# Swaps in an antibody Fv against a BamD-like protein

The target was the outer membrane lipoprotein BamD-like domain-containing protein from Cytophagales.

Target sequence, possibly one domain of the protein (residues unprefixed): MKNRLNFTLKPENLVVELLNTAEHYYEQGSYELATSYYTQVIALEPTQANLTYALYMRGMAHYECGEHADALIDWQQAQDLGFEHPWGIDLMELIK

Starting Fv (heavy chain H:, light chain L:, each numbered sequentially): VH: QVQLVESGGGVVQPGGSLRLSCAASGFTSSMKFMHWVRQVPGKGLEWVAIIISQRGLAYYADSVQGRFTISRDNSKKTLFLRMNSLRAEDTAVYYCAKPGPREGGIDYWGQGTLVTVSS VL: DIQMTQSPSTLSASVGDRVTITCRASQGIGKRLAWYQQKPGKAPKLLIYKATILPSGVPSRFSGSGSGTEFTLTITSLQPEDFATYYCQQSKKLPTFGQGTKVEIK

Predicted complex (target, then binder):
Amino acid sequence: MKNRLNFTLKPENLVVELLNTAEHYYEQGSYELATSYYTQVIALEPTQANLTYALYMRGMAHYECGEHADALIDWQQAQDLGFEHPWGIDLMELIK
Amino acid sequence: QVQLVESGGGVVQPGGSLRLSCAASGFTSSMKFMHWVRQVPGKGLEWVAIIISQRGLAYYADSVQGRFTISRDNSKKTLFLRMNSLRAEDTAVYYCAKPGPREGGIDYWGQGTLVTVSS
Amino acid sequence: DIQMTQSPSTLSASVGDRVTITCRASQGIGKRLAWYQQKPGKAPKLLIYKATILPSGVPSRFSGSGSGTEFTLTITSLQPEDFATYYCQQSKKLPTFGQGTKVEIK
Repeated sequence: MKNRLNFTLKPENLVVELLNTAEHYYEQGSYELATSYYTQVIALEPTQANLTYALYMRGMAHYECGEHADALIDWQQAQDLGFEHPWGIDLMELIK
Repeated sequence: QVQLVESGGGVVQPGGSLRLSCAASGFTSSMKFMHWVRQVPGKGLEWVAIIISQRGLAYYADSVQGRFTISRDNSKKTLFLRMNSLRAEDTAVYYCAKPGPREGGIDYWGQGTLVTVSS
Repeated sequence: DIQMTQSPSTLSASVGDRVTITCRASQGIGKRLAWYQQKPGKAPKLLIYKATILPSGVPSRFSGSGSGTEFTLTITSLQPEDFATYYCQQSKKLPTFGQGTKVEIK
């Protein structure tokens, strides 16, 4: 039974749960909580897809709070990792 | 479960204004992106505007930039399109539209509301 | 803006035929392309996103292919309910639609 730790605490399952929790708080307008959960996703060094999504959404949560400098930092990091907005929007240009 | 219902269309003279409304139900958790798309009767689809944040961050097609404003009322789950300085070429059926979880595709559409701009 | 050009503008086909509709982008869009079906008096319905992926509930006779600037929608066995107008739409930049292809059933 060489993978017992994987049965009880799989990193991808935790990342998915944290992303779902962050999404829940973001949709409710609880942006500080959303930011906290996206930060936990980022700290787990997830797949590049989940990392860029978490950075994009943490930037959105910062933007919703009026924290434009923090949003730009997160969006720049996502862009450096190859993030493309789902609708072709240049977020950096909007709030420079 | 997801439903979009447009209203507010009508006849208006050139230079006039209208505000379209879109009532959304079943969308509380996924209001991140909302679109307006229009279609001249018997013609093709034209994208008009997107709102991408709860605070109102938005983008517009060149044909409507500076004249139209997309907005929403988060408490009533309602999307709006305020149309100013209307022109004959703005005559169209206007659809409220929302993507699902899938990127780049628009899964949910309302029935449309007709705007007619004529003298 | 990225311009989307569809061909043909209209086609006529019989039930059971294989139908092919093409969409050309004025610049590279990767796979950021969606296809829609619209029947008269109805709102558009999403058929394909990311150039090739069928949403749940779309019949498997529909398929999409292509990347970059050239894309194809194929219906492998045309059914009477497939009479409609089809639109492509890019999302590499702010969205734009093709002008539409009307499919008429003989």

All structures and binding effects described here were predicted by computer, and none was measured at the bench.

## H:I50S + L:P95D

H:I50 in CDR-H2 rested against target W87, which L:P95 in CDR-L3 only grazed. The mutant ranked far worse, leaving the starting design as the incumbent. No reliable pose emerged, so its contacts could not be read. Placing a small polar group and a charge beside the indole may have spoiled its hydrophobic surroundings.

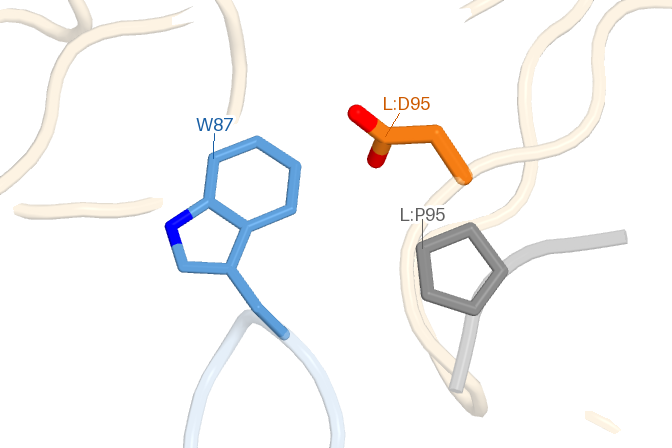
L:P95D beside target W87, with the old side chain in gray, the new one in orange and the target in blue. Here and below, any dashes link polar atoms that lie close in one sampled model; the description keeps to bonds found in a majority of the models.

## H:G104Q

H:G104 in CDR-H3 made only glancing contact with target P86 and W87. Computed binding went up, and the mutant became the incumbent.

The glutamine had no lasting target contact, but H:E103 gained a hydrogen bond to W87, H:R102 reached Y53, and H:F33 left H85 and W87 for M57. The benefit was probably indirect, with the loss of a flexible glycine favoring a more useful loop shape.

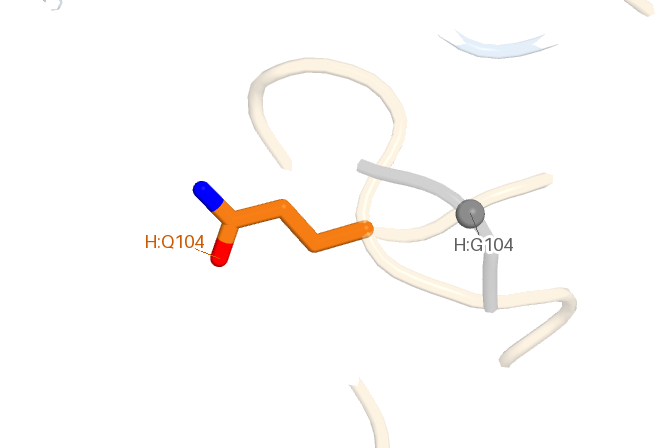
H:G104Q, with the old binder laid onto the new pose and no target residue near enough to draw.

## H:F33Y

H:F33 in CDR-H1 lay against target M57. With tyrosine there, the modelled interaction got weaker, and the swap was dropped. The new residue hydrogen-bonded to Y56 and touched H85 and W87, while H:E103 lost its contacts with P86 and W87. Accommodating the hydroxyl apparently cost more in CDR-H3 than the added bond returned.

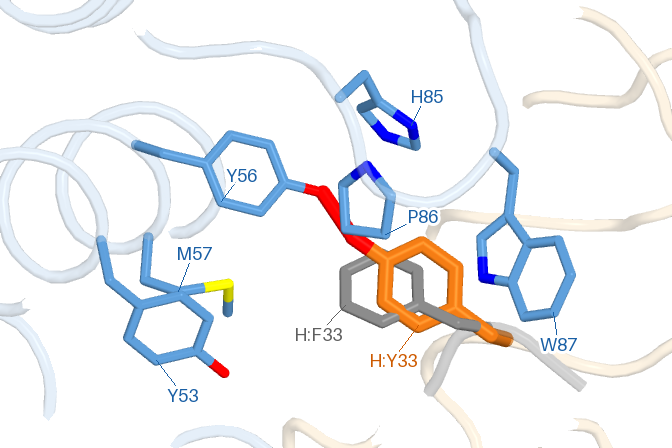
H:F33Y among target Y53, Y56, M57, H85, P86 and W87.

## H:I52G + H:R102L + L:P95L

H:I52 in CDR-H2 touched target I89, H:R102 in CDR-H3 touched Y53, and L:P95 now sat against W87. The mutant ranked about the same, so the incumbent stayed.

H:G52 only brushed M60 and E64, H:L102 had no consistent partner, and L:L95 remained on W87. H:F33 traded M57 for M60, H85 and W87, and H:Q54 lost hydrogen bonds to Y31 and E64. Gains and losses may have cancelled.

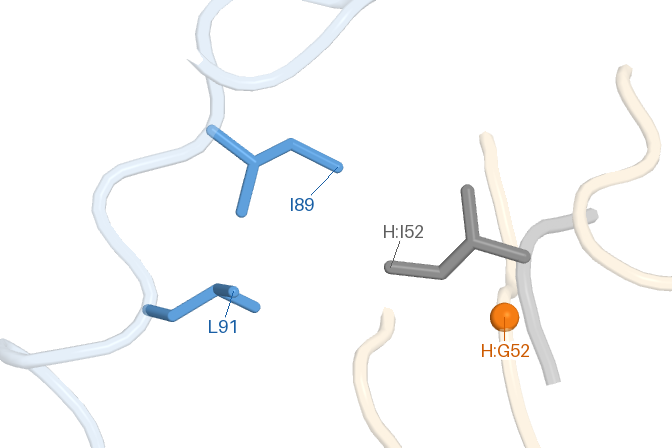
H:I52G near target I89 and L91.

## H:S53R + L:K93Q + L:P95I

H:S53 in CDR-H2 contacted target Y63. In CDR-L3, L:K93 skimmed W87 and G88, and L:P95 lay on W87. Computed binding went down, and none of the swaps was kept.

H:R53 reached Y63 and E64, L:Q93 grazed G88, and L:I95 stayed on W87. However, H:R55 lost its backbone hydrogen bond to E64, H:L57 left Y63, and H:Y59 left target L94. The bulky arginine may have crowded its CDR-H2 neighbors, although it was not tested alone.

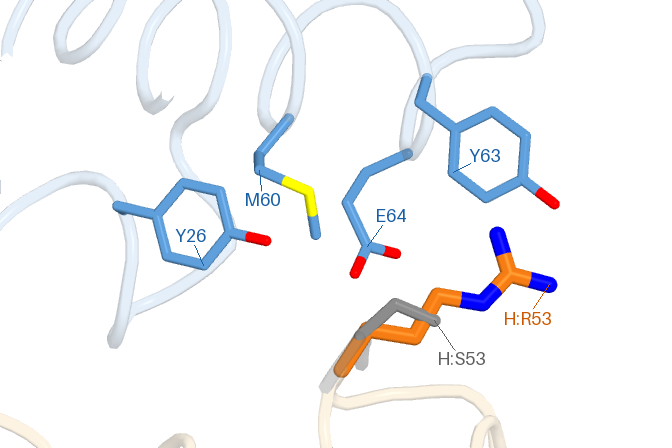
H:S53R with target Y26, M60, Y63 and E64.

## H:Y59W + H:P99Y

H:Y59 in CDR-H2 covered target I89 and L94, and H:P99 in CDR-H3 met W87. The modelled interaction got much weaker, and the incumbent stood.

H:W59 held only I89, while H:Y99 still met W87. H:F33 moved from M57 to W87 and L:K92 gained a backbone bond with G88, but H:I52 lost I89 and H:R55 lost its backbone bond to E64. One or both larger rings probably disturbed the fit.

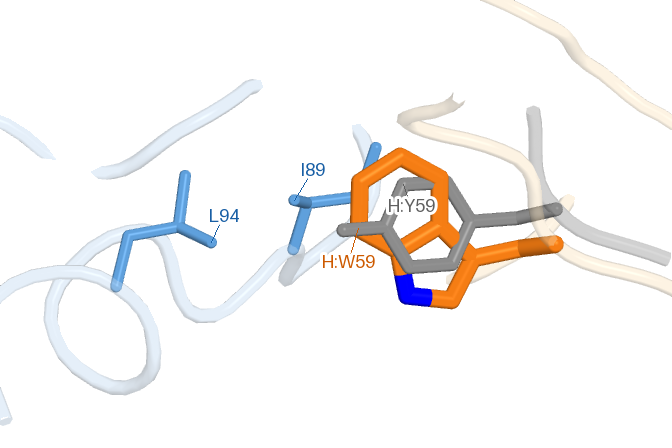
H:Y59W beside target I89 and L94.

## H:Q54S + L:K93N

H:Q54 in CDR-H2 hydrogen-bonded to target Y31, E64 and the backbone of Y26 and E27, while L:K93 lay at the fringe of W87 and G88. Computed binding hardly moved, and the pair was not adopted.

H:S54 bonded only to E64, and L:N93 stayed peripheral. New hydrogen bonds from H:S30 and H:R55 to the backbone of E27 and Y63, respectively, may have offset the lost glutamine network.

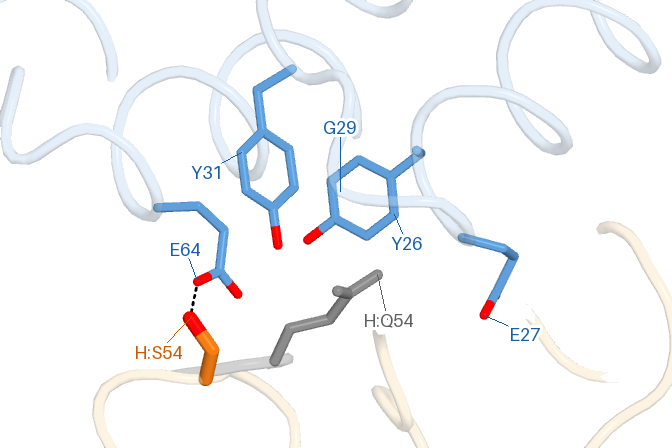
H:Q54S with target Y26, E27, G29, Y31 and E64.

## H:K32P + L:S91H + L:L94G

H:K32 in CDR-H1 formed a salt bridge with target E23, hydrogen-bonded to Y53 and lay along Y26 and E27. In CDR-L3, L:S91 touched W87, and L:L94 grazed W87 and I89. This mutant ranked better, and all three swaps were carried forward.

H:P32 kept Y26 and E27. L:H91 lay against W87 and hydrogen-bonded to the P86 backbone, while L:G94 made a backbone-to-backbone bond with W87. H:T28, H:S29 and H:S30 engaged E27 or Q28, though H:Y59 lost target L94 and H:P99 lost W87. The added backbone bonds plausibly outweighed the salt bridge, but no single swap could be credited.

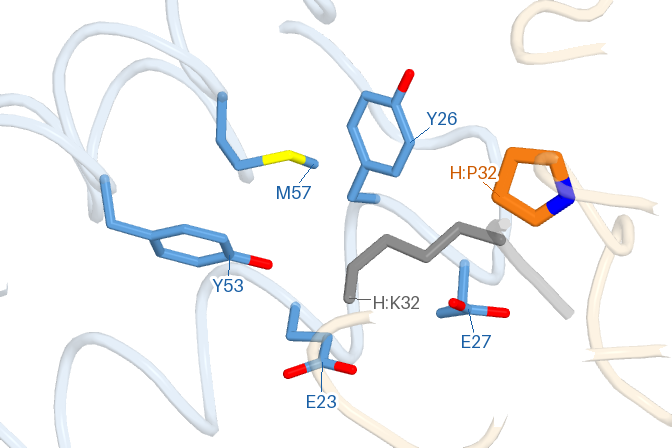
H:K32P among target E23, Y26, E27, Y53 and M57.

## H:R55T

H:R55 in CDR-H2 stretched across target Y63 and E64 and hydrogen-bonded to the Y63 backbone. Computed binding went down sharply, so arginine stayed. Threonine scarcely reached either residue. H:T28 also lost its bond to Q28 and H:R102 left L19, although H:P99 regained W87. A short, branched, neutral side chain seemed to lack the reach or charge suited to this acidic helix end.

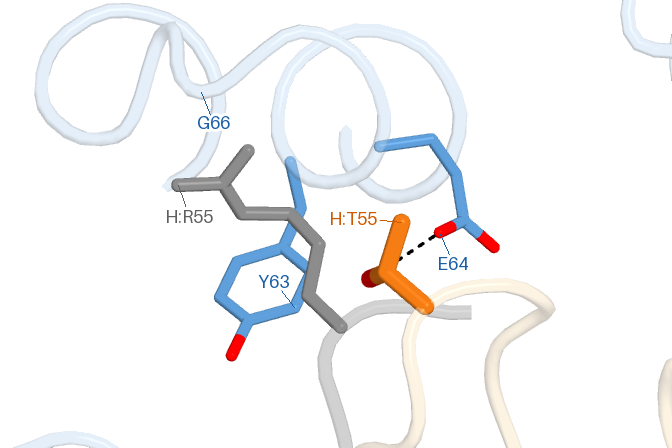
H:R55T beside target Y63, E64 and G66.

## H:S30D

H:S30 in CDR-H1 hydrogen-bonded to the backbone of target E27 through both its own backbone and its hydroxyl. The modelled interaction was essentially unchanged, and the incumbent remained. Aspartate preserved the bond between backbones, suggesting that the hydroxyl added little.

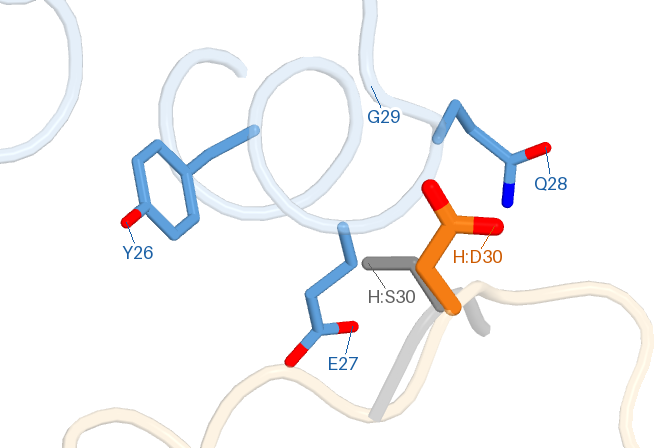
H:S30D with target Y26, E27, Q28 and G29.

## H:S30K + H:R55K

H:S30 was bonded to target E27, and H:R55 spanned Y63 and E64. The double lysine mutant ranked better and took over as the incumbent.

H:K30 kept the backbone bond to E27 and extended over Q28 and G29. H:K55 lacked the hydrogen bond to Y63 but still covered Y63 and E64, unlike threonine, so length and charge probably mattered more there than that bond. The extra contact at H:K30 could explain the gain, although the swaps were not separated.

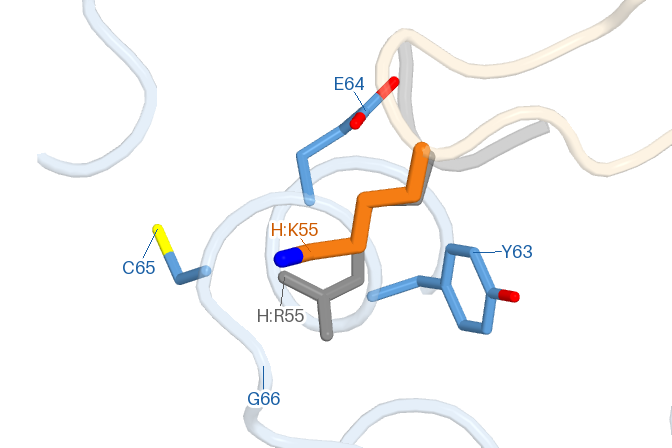
H:R55K beside target Y63, E64, C65 and G66.

## L:P95V

L:P95 still bordered target W87. Valine left computed binding about level and was not retained. It made the same contact, and H:P99 returned to W87. Together with the earlier leucine, this suggested some tolerance for nonpolar replacements; the decline with isoleucine may have come from its accompanying swaps.

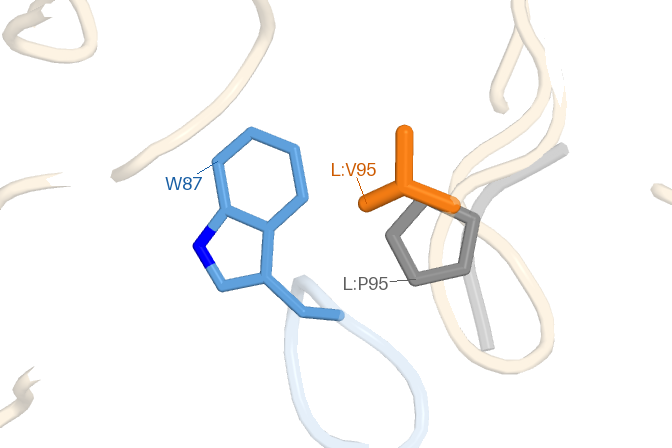
L:P95V next to target W87.

## H:L57V + H:E103W

H:L57 in CDR-H2 nestled against target Y63, L94 and I95. H:E103 in CDR-H3 hydrogen-bonded to Y56 and W87 and touched P86. The mutant ranked far worse and was set aside.

H:V57 no longer reached I95. H:W103 contacted Y53, Y56, P86 and W87 without either hydrogen bond. H:S53 lost Y63, H:I106 lost W87, and L:R32 lost its bond to the H85 backbone. Aromatic bulk was probably a poor substitute for a carboxylate accepting bonds from tyrosine and tryptophan, though the shorter valine may have contributed.

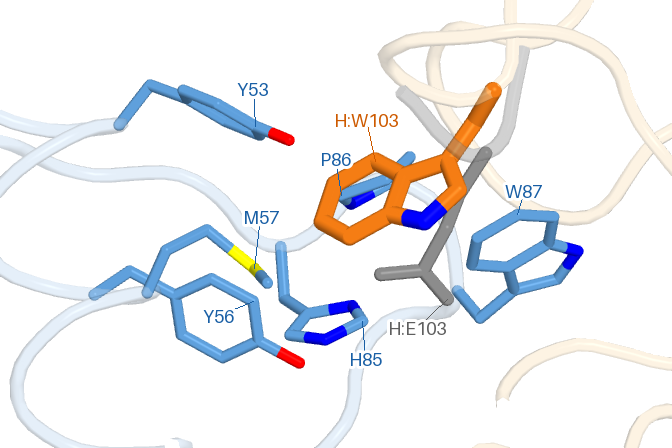
H:E103W among target Y53, Y56, M57, H85, P86 and W87.

## H:S29R + H:K30S + H:I106M

In CDR-H1, H:S29 hydrogen-bonded to target E27, and H:K30 held the E27 backbone while covering Q28 and G29. H:I106 in CDR-H3 touched W87. The modelled interaction got weaker, leaving the incumbent in place.

H:R29 only skimmed E27 and Q28, H:S30 kept E27 but not Q28 or G29, and H:M106 stayed on W87. New H:T28 contacts and a salt bridge from H:K98 to E27 apparently failed to cover the CDR-H1 losses, although a cost from methionine could not be excluded.

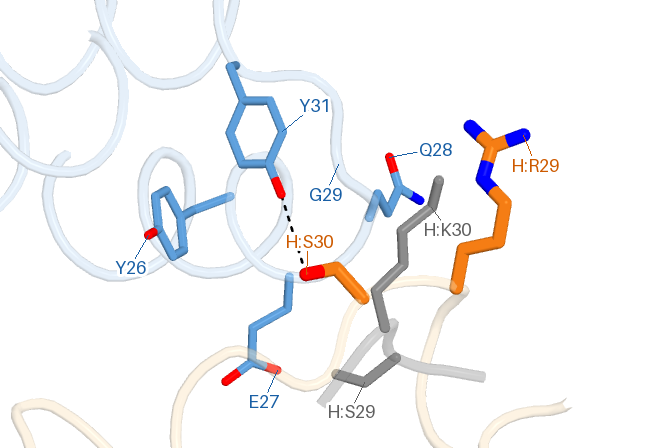
H:S29R + H:K30S with target Y26, E27, Q28, G29 and Y31.

## H:K30R + H:K55R + H:E103V

H:K30 contacted target E27 through G29, H:K55 lay over Y63 and E64, and H:E103 bridged Y56 and W87. Computed binding went down steeply, and the swaps were discarded.

H:R30 moved to E23, H:R55 hydrogen-bonded to Y63 and E64, and H:V103 hardly met W87. H:P32 lost E27, and H:F33 exchanged Y26 and M57 for H85 and W87. Since earlier incumbents had carried H:R55, the missing glutamate bonds and rearranged CDR-H1 contacts were the likelier causes.

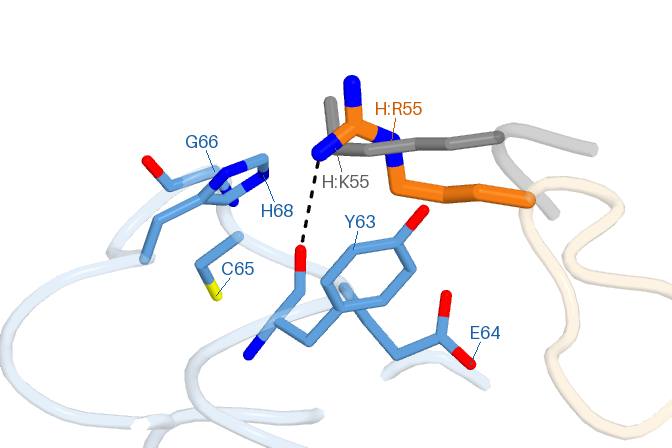
H:K55R beside target Y63, E64, C65, G66 and H68.

## H:I52E + L:H91P

H:I52 sat loosely among target Y26, M60, E64, I89, L91 and L94. L:H91 bonded to the P86 backbone and touched W87. The mutant ranked far worse, and the incumbent was kept.

The pose shifted. H:E52 hydrogen-bonded to Y63 and touched target L94, L:P91 met P86 and W87 without a hydrogen bond, and H:K30 abandoned E27 through G29 for E64. A carboxylate in a largely hydrophobic patch near E64, proline's inability to donate a hydrogen bond, or both could have been responsible.

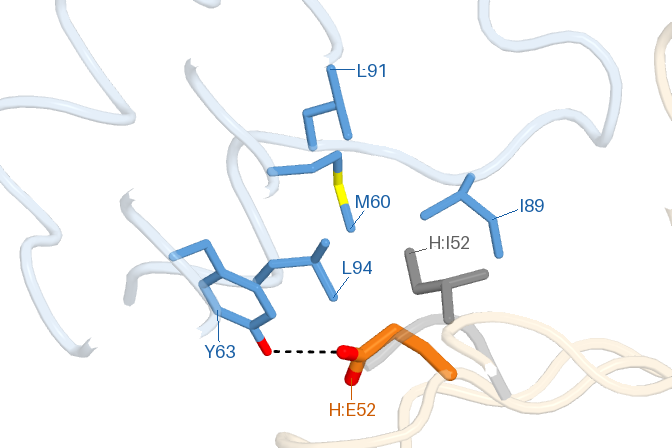
H:I52E among target M60, Y63, I89, L91 and L94.

## H:S30K + H:K32P + H:R55K + H:G104Q + L:S91H + L:L94G

The best design overall carried these six swaps. It ranked far better than the starting Fv, and its interface was predicted with confidence.

Final sequence: VH: QVQLVESGGGVVQPGGSLRLSCAASGFTSKMPFMHWVRQVPGKGLEWVAIIISQKGLAYYADSVQGRFTISRDNSKKTLFLRMNSLRAEDTAVYYCAKPGPREQGIDYWGQGTLVTVSS VL: DIQMTQSPSTLSASVGDRVTITCRASQGIGKRLAWYQQKPGKAPKLLIYKATILPSGVPSRFSGSGSGTEFTLTITSLQPEDFATYYCQQHKKGPTFGQGTKVEIK

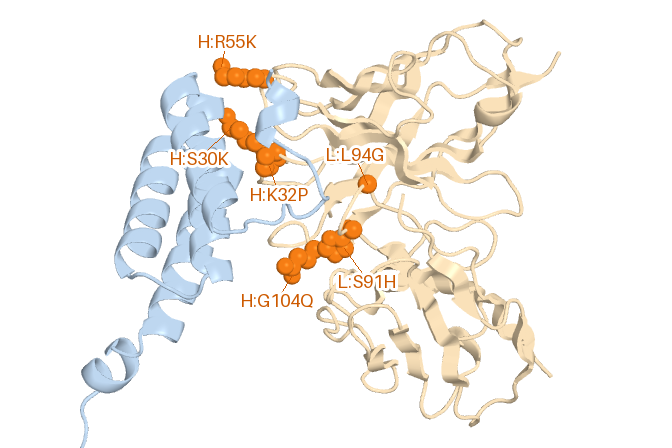
The whole final complex, with the target in pale blue, the binder in pale orange and side chains that differ from the start as orange spheres.

## What the predictions favored

The predictions favored enclosing target W87 with H:H35, H:I50, H:I106, L:H91 and L:P95, supported by specific polar contacts. These were a carboxylate at H:E103 for Y56 and W87, a hydrogen-bond donor at L:H91 for the P86 backbone, and positive charges at L:R32 and L:K92 for E84. Glutamine was preferred to glycine at H:104 despite lacking a stable target contact.

Around target Y63 and E64, they favored a long, positive side chain at H:55, with H:L57 and H:Y59 covering the neighboring hydrophobic surface. Along Y26 through G29, the preferred combination was a small hydrogen-bonding H:S29, a long H:K30 with its backbone bonded to E27, H:P32, and phenylalanine at H:33.

The clearest swaps to avoid were H:R55T and H:F33Y, each of which lowered computed binding alone. Combined mutants argued more tentatively against hydrophobic replacements for H:E103, polar or charged ones for H:I50 and H:I52, proline at L:91, and extra bulk at H:S29, H:S53, H:Y59 or H:P99. New contacts seldom improved the modelled interaction when they came at the expense of those holding Y63, E64 and W87.